Target, an HNH endonuclease from Blautia (possibly one domain of it): MIYNNTRRDERAAEFYVSKEWRAMRERIIEVYDNVDIYALYVEHELLTCNPVHHIVELEDDWEQRLNPFNLIPLNHKTHNTITALYKQSNASMRATQKQLRSLIEYHFREAGGYKKVLCDSFLVAPPLLFGENSPREFQ

Starting design, a 70-residue minibinder: MSENERRMAEAKERMKKLKGKVEPKLLAFATKIHSEIVDAYNKGTASAEEIKKGNDFLAYVLDNLEKQVQ

In silico complex, binder last:
Amino acid sequence: MIYNNTRRDERAAEFYVSKEWRAMRERIIEVYDNVDIYALYVEHELLTCNPVHHIVELEDDWEQRLNPFNLIPLNHKTHNTITALYKQSNASMRATQKQLRSLIEYHFREAGGYKKVLCDSFLVAPPLLFGENSPREFQ
Amino acid sequence: MSENERRMAEAKERMKKLKGKVEPKLLAFATKIHSEIVDAYNKGTASAEEIKKGNDFLAYVLDNLEKQVQ
């Protein structure tokens, strides 16, 4: 149930055209090398990204709107899939959010494995155990 | 030549064959990964296991990219 829909819609619209959002969106797309990592690891499909998705949506937590760990760049096809999963139930939304966070951690650990090879410093995340080194085994 | 070196050379040849046949942004992603692996290898800043993991990821990316030619 949405109590302040018109005011929230106006706030979101203003945010999406703001200089702060445009700069963050550009940075996120650059950091992910224009690649939709959900498509890559879950669907085994190499797609360019277009929208940057808020894992916790603006209406649910405004303070997370510019948190780079709350942002994941997706192809429009993937974004439609994620949106449908969010709408199925609160449990489906929470499971999907957890999966997206795990994909970000995996990406920077494995693709960050090549970036770790290329960086002077490390950010250590808990190891993820996969049956194969395949994103299809990702939960 | 070590297995890691062989795989870096193989990936370079795969990327050459893909040029002009796939989305440029996606080939650029593979090219950047390859360039960074080769640089780390040449500088000696990465262990053999780290280079292997990089080569594994690059191979996975190239496998998916090659599907798009067909």

The binder meets the target with its second and third helices. One part of the site is formed by the target's loop residues Asp33 to Val35 and His44 to Thr48. Another includes its helical Leu40, Tyr41 and Ala111, along with Tyr114, Val117 and Leu118.

All structures and binding changes here are computed, and none is measured in the lab. Each variant is made from the best design so far and compared with it.

## Variant 1: F57W

Problem: Is predicted binding to the target worse or better with F57W?

Solution: Worse. Phe57, on the binder's third helix, rests against the target's Leu40, Tyr41, Ala111 and Tyr114. Tryptophan keeps all but Tyr114, and binder Glu36 loses target Leu118. The larger ring may fit this patch less well.

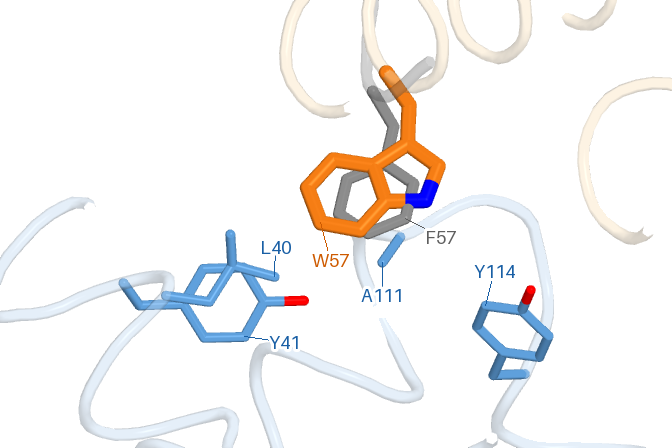
F57W beside target Leu40, Tyr41, Ala111 and Tyr114, with the old side chain gray, the new one orange and target residues blue. Throughout, dashed lines are the polar contacts of just the one model drawn; the text follows the consensus of the predictions, so the two can differ.

## Variant 2: Y60F

Problem: Is the target expected to be bound less tightly after Y60F?

Solution: Yes, less tightly. Tyr60, also on the third helix, hydrogen-bonds to the target's His44 and Leu40 backbone. Phenylalanine still lies against Leu40 but lacks the hydroxyl and makes neither bond, which probably matters in this design.

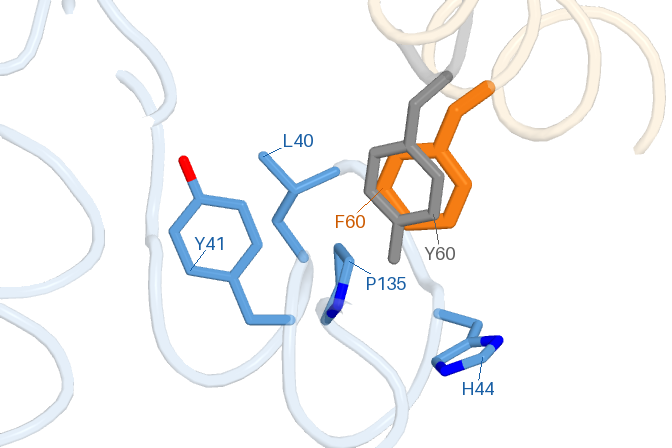
Y60F with target Leu40, Tyr41, His44 and Pro135.

## Variant 3: E36M/F57K

Problem: If we make E36M/F57K, do we lose predicted affinity?

Solution: Yes, it falls. On the second helix, Met36 gives up the glutamate's contact with target Leu118. Lys57 only grazes target Tyr41, and the binder shifts. Putting a charge on a largely nonpolar patch is a plausible cause, though the changes are not separated.

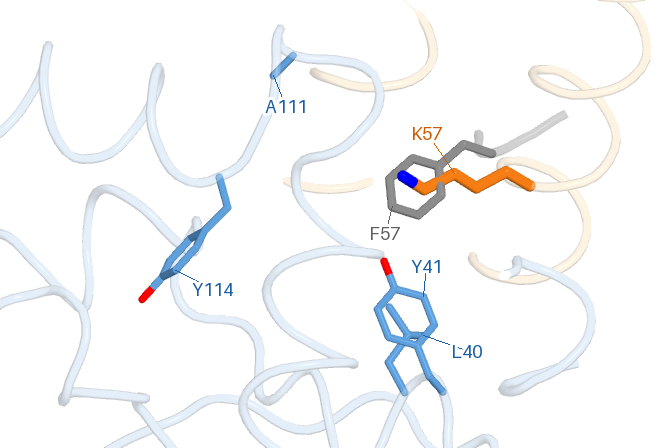
F57K with target Leu40, Tyr41, Ala111 and Tyr114.

## Variant 4: G54R

Problem: Does G54R make modelled binding worse or better?

Solution: Better, and G54R is carried forward. Gly54, on the third helix, has no stable contact, and arginine just brushes target Glu110. The binder shifts, parting its Glu36 from target Leu118 and its Phe57 from target Tyr114, so those contacts appear dispensable. The contacts do not explain the gain; replacing glycine may steady the helix.

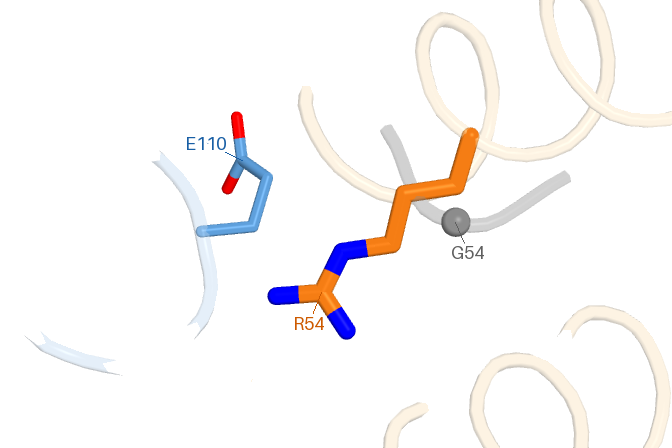
G54R with target Glu110.

## Variant 5: K25S/K32Y

Problem: Is the target predicted to be held less tightly after K25S/K32Y?

Solution: Yes, far less tightly. On the second helix, Lys25 lies against target Asn34 and Lys32 forms a salt bridge with target Asp33. The variant cannot be placed reliably, so its contacts are unknown. Removing positive charge near Asp33 may hurt, but neither change can be singled out.

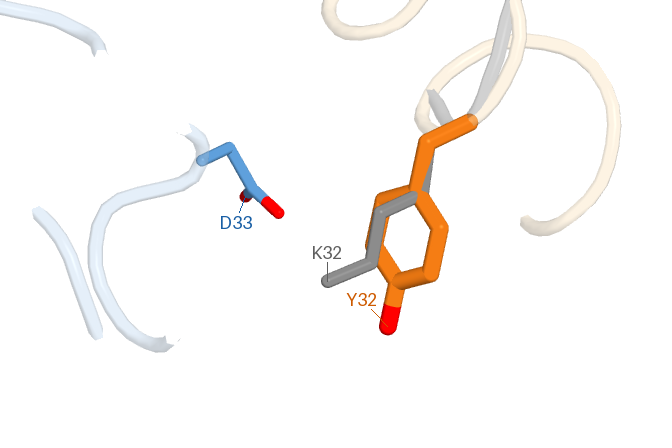
K32Y with target Asp33, the variant laid onto the earlier design's pose.

## Variant 6: D63E

Problem: If we make D63E, do we lose computed affinity?

Solution: No, it is roughly kept. Neither acid at this third-helix position makes lasting contact with the target, and the charge is unchanged. Asp63 stays.

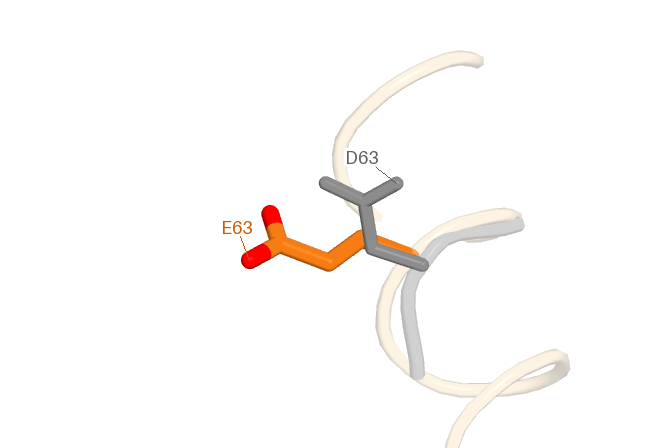
D63E, with no target residue close enough to be drawn.

## Variant 7: V61I

Problem: Is predicted binding worse or better with V61I?

Solution: Neither; about unchanged. Val61, on the third helix, only skims target Leu46, while the longer isoleucine packs against both Leu40 and Leu46. The added nonpolar contact brings no clear benefit, and Val61 stays.

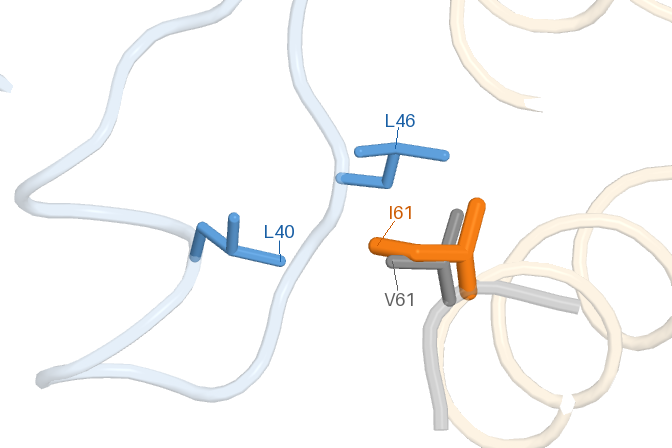
V61I with target Leu40 and Leu46.

## Variant 8: A11S/F57Y

Problem: Should we expect the target to be bound less tightly after A11S/F57Y?

Solution: No, more tightly, and both changes are carried forward. Position 11, on the first helix, stays clear of the target. Phe57 sits on target Leu40 and Tyr41, whereas Tyr57 sits on Tyr41 and Ala111 and hydrogen-bonds to Tyr41. Binder Tyr60 stops packing against target His44. The new bond may help, but neither change is tested alone.

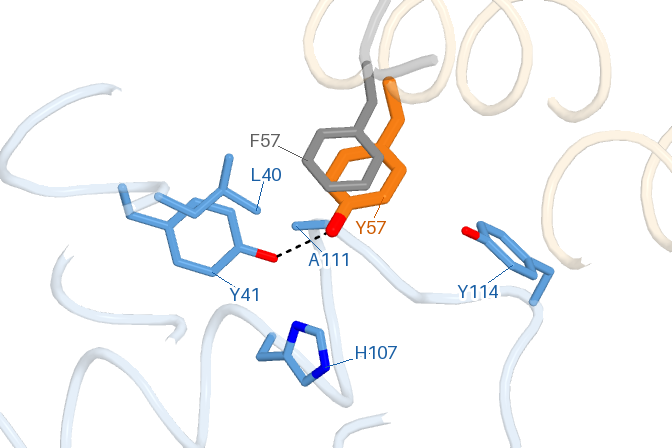
F57Y with target Leu40, Tyr41, His107, Ala111 and Tyr114.

## Variant 9: N64A

Problem: If we make N64A, do we lose predicted affinity?

Solution: No, we gain it, and N64A is carried forward. Asn64, on the third helix, touches target His44; alanine touches Glu45 too. Binder Tyr60 now hydrogen-bonds to His44 through its backbone in place of its side chain, and packs against target His44 and Pro135. Alanine favors helices and may sit better than a polar amide against this loop.

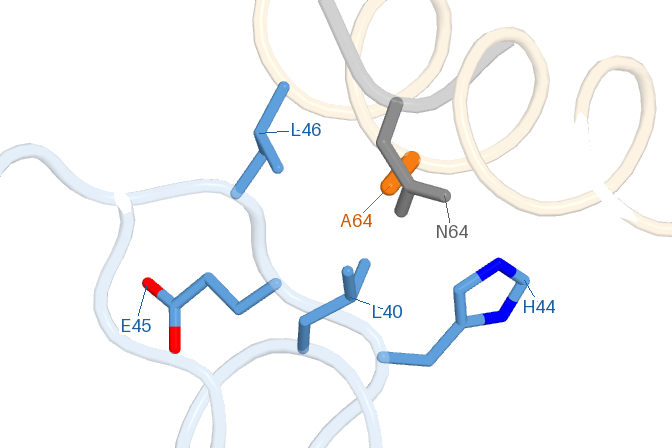
N64A with target Leu40, His44, Glu45 and Leu46.

## Variant 10: Y60M/K67N

Problem: Is computed binding worse or better with Y60M/K67N?

Solution: Worse. Met60 contacts target Leu40 and Tyr41 but loses the tyrosine's packing on His44 and Pro135 and its hydrogen bonds to Leu40, His44 and Gln139. Further along the helix, Asn67 loses the lysine's bond to the His44 backbone. Binder Val61 and Ala64 also leave target Leu40 and His44, respectively. Either change could underlie the looser hold.

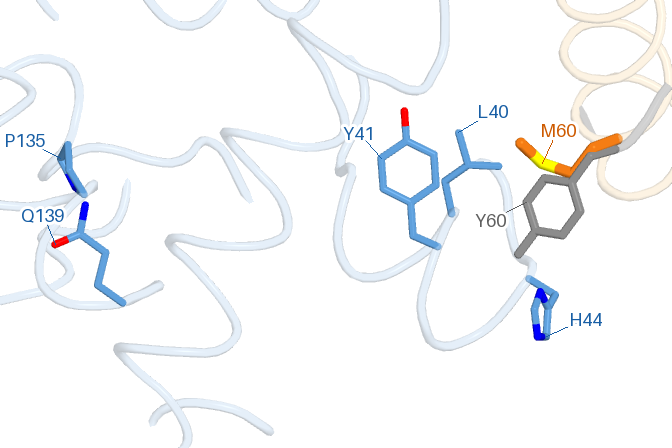
Y60M with target Leu40, Tyr41, His44, Pro135 and Gln139.

## Variant 11: R54K

Problem: Is the target modelled as less tightly bound after R54K?

Solution: No, about equally tightly. Both positive side chains just reach target Gly112, suggesting that arginine has no special role. Binder Tyr60 loses target Pro135 and Gln139 at no evident cost. Arg54 stays.

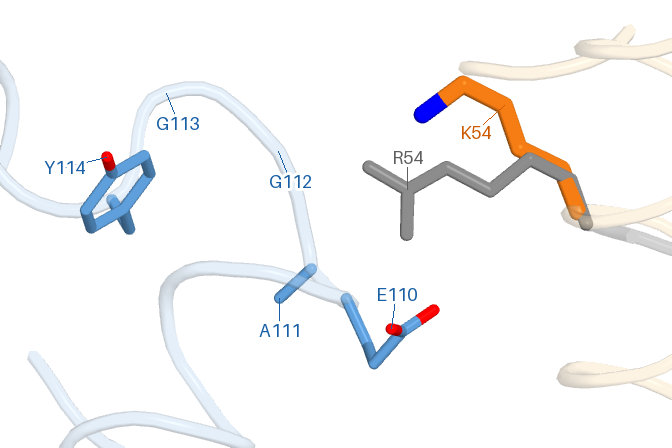
R54K with target Glu110, Ala111, Gly112, Gly113 and Tyr114.

## Variant 12: Y57F/Y60F

Problem: If we make Y57F/Y60F, do we lose expected affinity?

Solution: No, it is about kept. Removing both hydroxyls costs the hydrogen bonds to target Tyr41, Leu40 and Gln139, but both rings lie against Leu40 and Tyr41, and Phe60 retains its packing and backbone bond with His44. Ring packing seems sufficient here, which casts doubt on the hydrogen bond as the reason for variant 8's gain. The tyrosines stay.

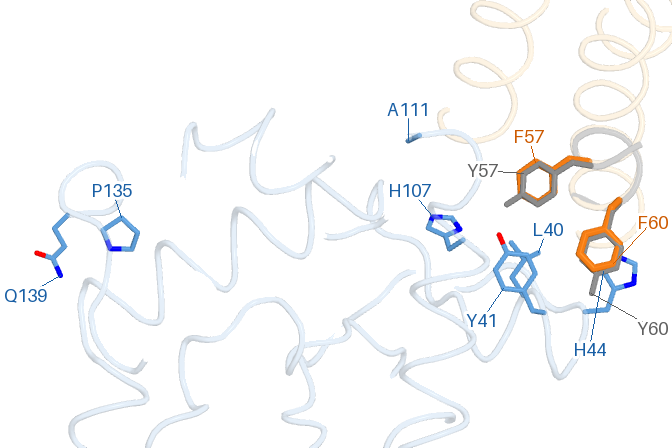
Y57F/Y60F with target Leu40, Tyr41, His44, His107, Ala111, Pro135 and Gln139.

## Variant 13: L26V

Problem: Is modelled binding worse or better with L26V?

Solution: Neither; much the same. Leu26, on the second helix, covers target Leu46, Leu47 and Thr48. Valine keeps the leucines, while binder Lys25 picks up Thr48. A smaller nonpolar side chain apparently suffices, though Leu26 stays.

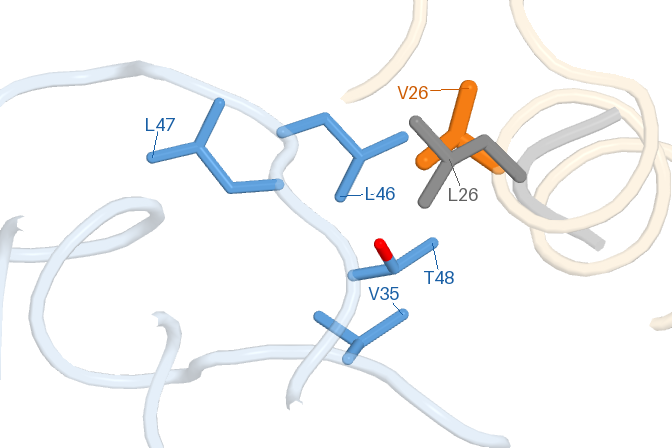
L26V with target Val35, Leu46, Leu47 and Thr48.

## Variant 14: Y60F

Problem: Is the target predicted to be bound less tightly after Y60F in the present design?

Solution: No, about equally tightly, unlike in variant 2. Phe60 loses target Pro135 and the hydrogen bonds to Leu40 and Gln139, but packs on Leu40, Tyr41 and His44. Its backbone bond to His44, which appeared with N64A, needs no hydroxyl and may explain the new tolerance. Tyr60 stays.

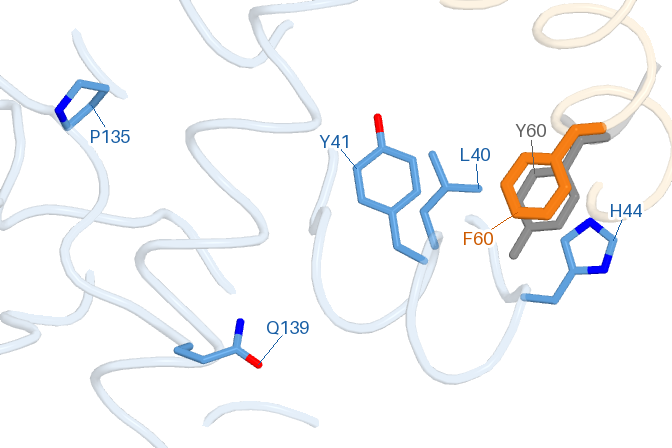
Y60F with target Leu40, Tyr41, His44, Pro135 and Gln139.

## Variant 15: F29R

Problem: If we make F29R, do we lose computed affinity?

Solution: Yes, it falls sharply. Phe29, on the second helix, packs against target Asp33, Val35 and Leu46. Arginine touches Val35 and Thr48 instead, and the binder shifts. Its Lys32 gains a salt bridge with target Glu30, but its Glu36 approaches the like charges of Glu30 and Asp33, and its Tyr57 loses the bond to target Tyr41. A charged group probably suits the Val35 and Leu46 surface poorly.

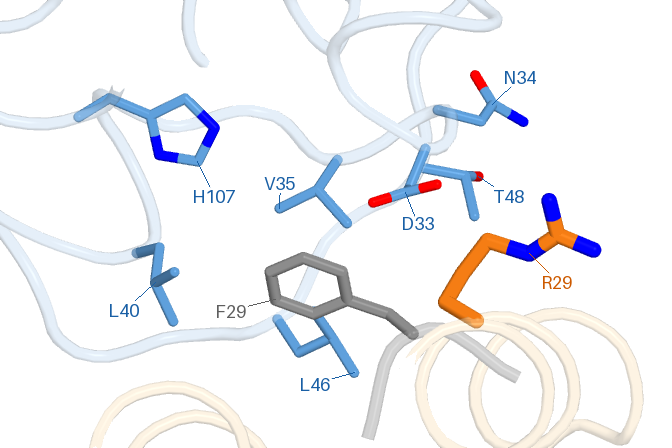
F29R with target Asp33, Asn34, Val35, Leu40, Leu46, Thr48 and His107.

## Variant 16: R54L/A64L

Problem: Is predicted binding worse or better with R54L/A64L?

Solution: Neither; roughly unchanged. Leu54 packs on target Gly112, and Leu64 adds target Leu46 to His44 and Glu45. Binder Tyr60 returns to a side-chain bond with His44 and stops packing on His44 and Pro135. Unless the changes offset each other, position 54 needs no charge and position 64 need not be small. Neither is adopted.

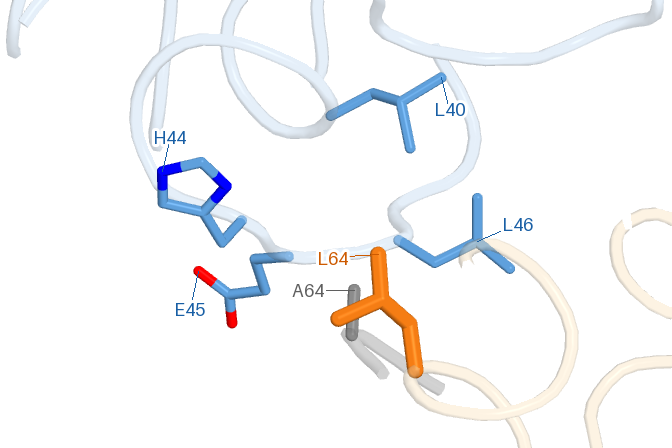
A64L with target Leu40, His44, Glu45 and Leu46.

## Variant 17: L26K

Problem: Is the target expected to be held less tightly after L26K?

Solution: Yes, much less tightly. Lysine touches target Leu46 and hydrogen-bonds to its backbone, but gives up Leu47 and Thr48. The binder shifts, breaking the links from its Lys32 to target Asp33 and its Tyr57 to target Tyr41, while its Lys53 reaches target Arg109 and Glu110. Since valine is tolerated, position 26 seems to need nonpolar character.

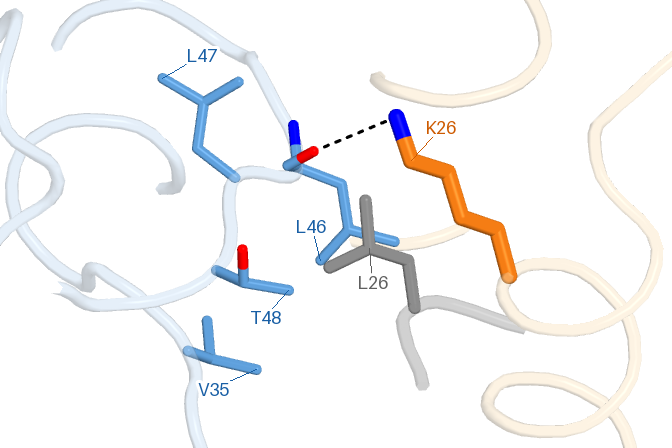
L26K with target Val35, Leu46, Leu47 and Thr48.

## Variant 18: E36D

Problem: If we make E36D, do we lose modelled affinity?

Solution: No, it is more or less kept. Glu36 merely grazes target Gly112, and aspartate grazes Tyr114. Shortening an acid at the rim of the interface seems to matter little, and Glu36 stays.

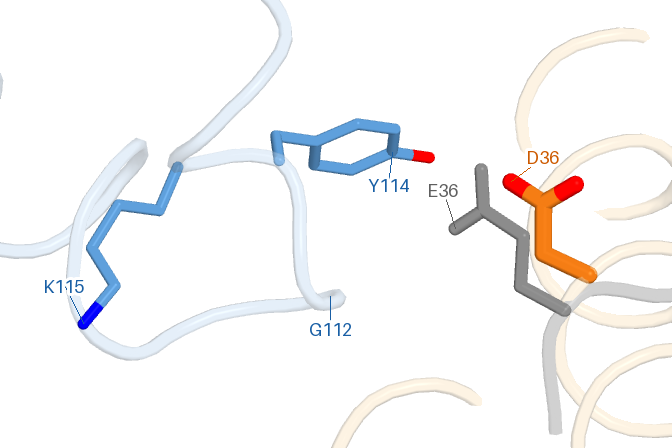
E36D with target Gly112, Tyr114 and Lys115.

## Variant 19: F29L

Problem: Is computed binding worse or better with F29L?

Solution: Neither; about the same. Leucine keeps target Leu46 and trades Asp33 and Val35 for Asn34 and Thr48. The binder shifts, its Lys25 leaves target Asn34 and its Lys32 loses the salt bridge with target Asp33, so those contacts are not always needed. Compared with arginine, leucine suggests that nonpolar cover of Leu46 matters more than a ring. Phe29 stays.

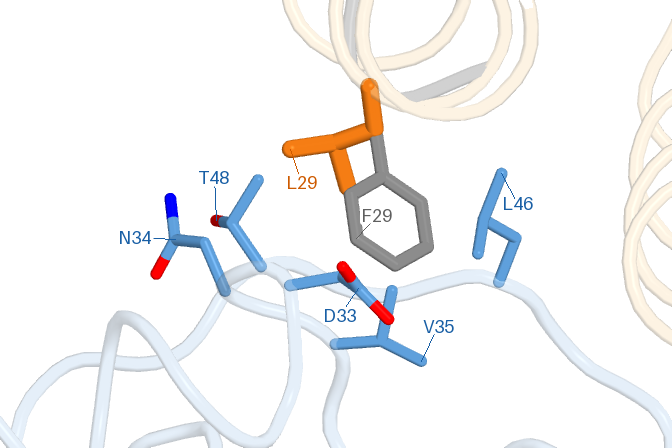
F29L with target Asp33, Asn34, Val35, Leu46 and Thr48, the old binder laid onto the new pose.

## What the target wants

The best design overall is variant 9, carrying A11S/G54R/F57Y/N64A. It is predicted to bind far better than the start, with a confidently modelled interface.

Final design: MSENERRMAESKERMKKLKGKVEPKLLAFATKIHSEIVDAYNKGTASAEEIKKRNDYLAYVLDALEKQVQ

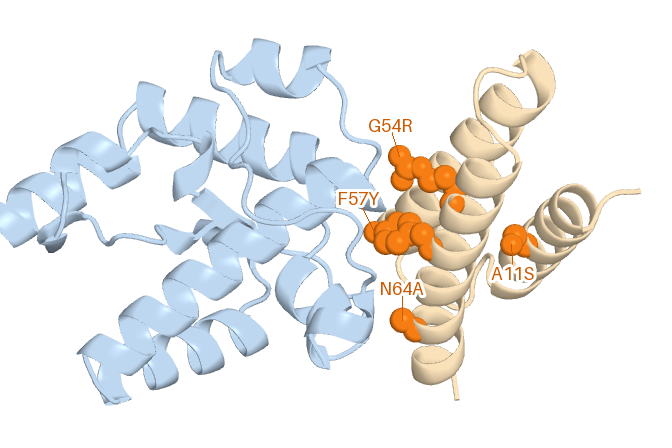
The final complex, with the target pale blue, the binder pale orange and side chains that differ from the start as orange spheres.

On the binder's second helix, the predictions favor nonpolar side chains over the target's Leu46 and its neighbors: leucine or valine at 26, and phenylalanine or leucine at 29. Lysine at 26 and arginine at 29 are strongly disfavored. So is replacing Lys25 and Lys32 together, although their individual roles remain uncertain.

On the third helix, they favor tyrosine or phenylalanine at 57 and 60, against the target's Leu40, Tyr41 and His44. The hydroxyl at 60 appears to matter in the starting design but little in the final one. Tryptophan at 57 is disfavored, as are the paired changes that put lysine at 57 or methionine at 60.

Alanine is favored over asparagine at 64, and arginine or lysine over glycine at 54, with leucines tolerated at both together. Binder Leu65, Lys67 and Gln68 complete the modelled hold on the target's His44 and Leu46, though none is changed alone. Conservative changes at binder positions 36, 61 and 63 make little predicted difference.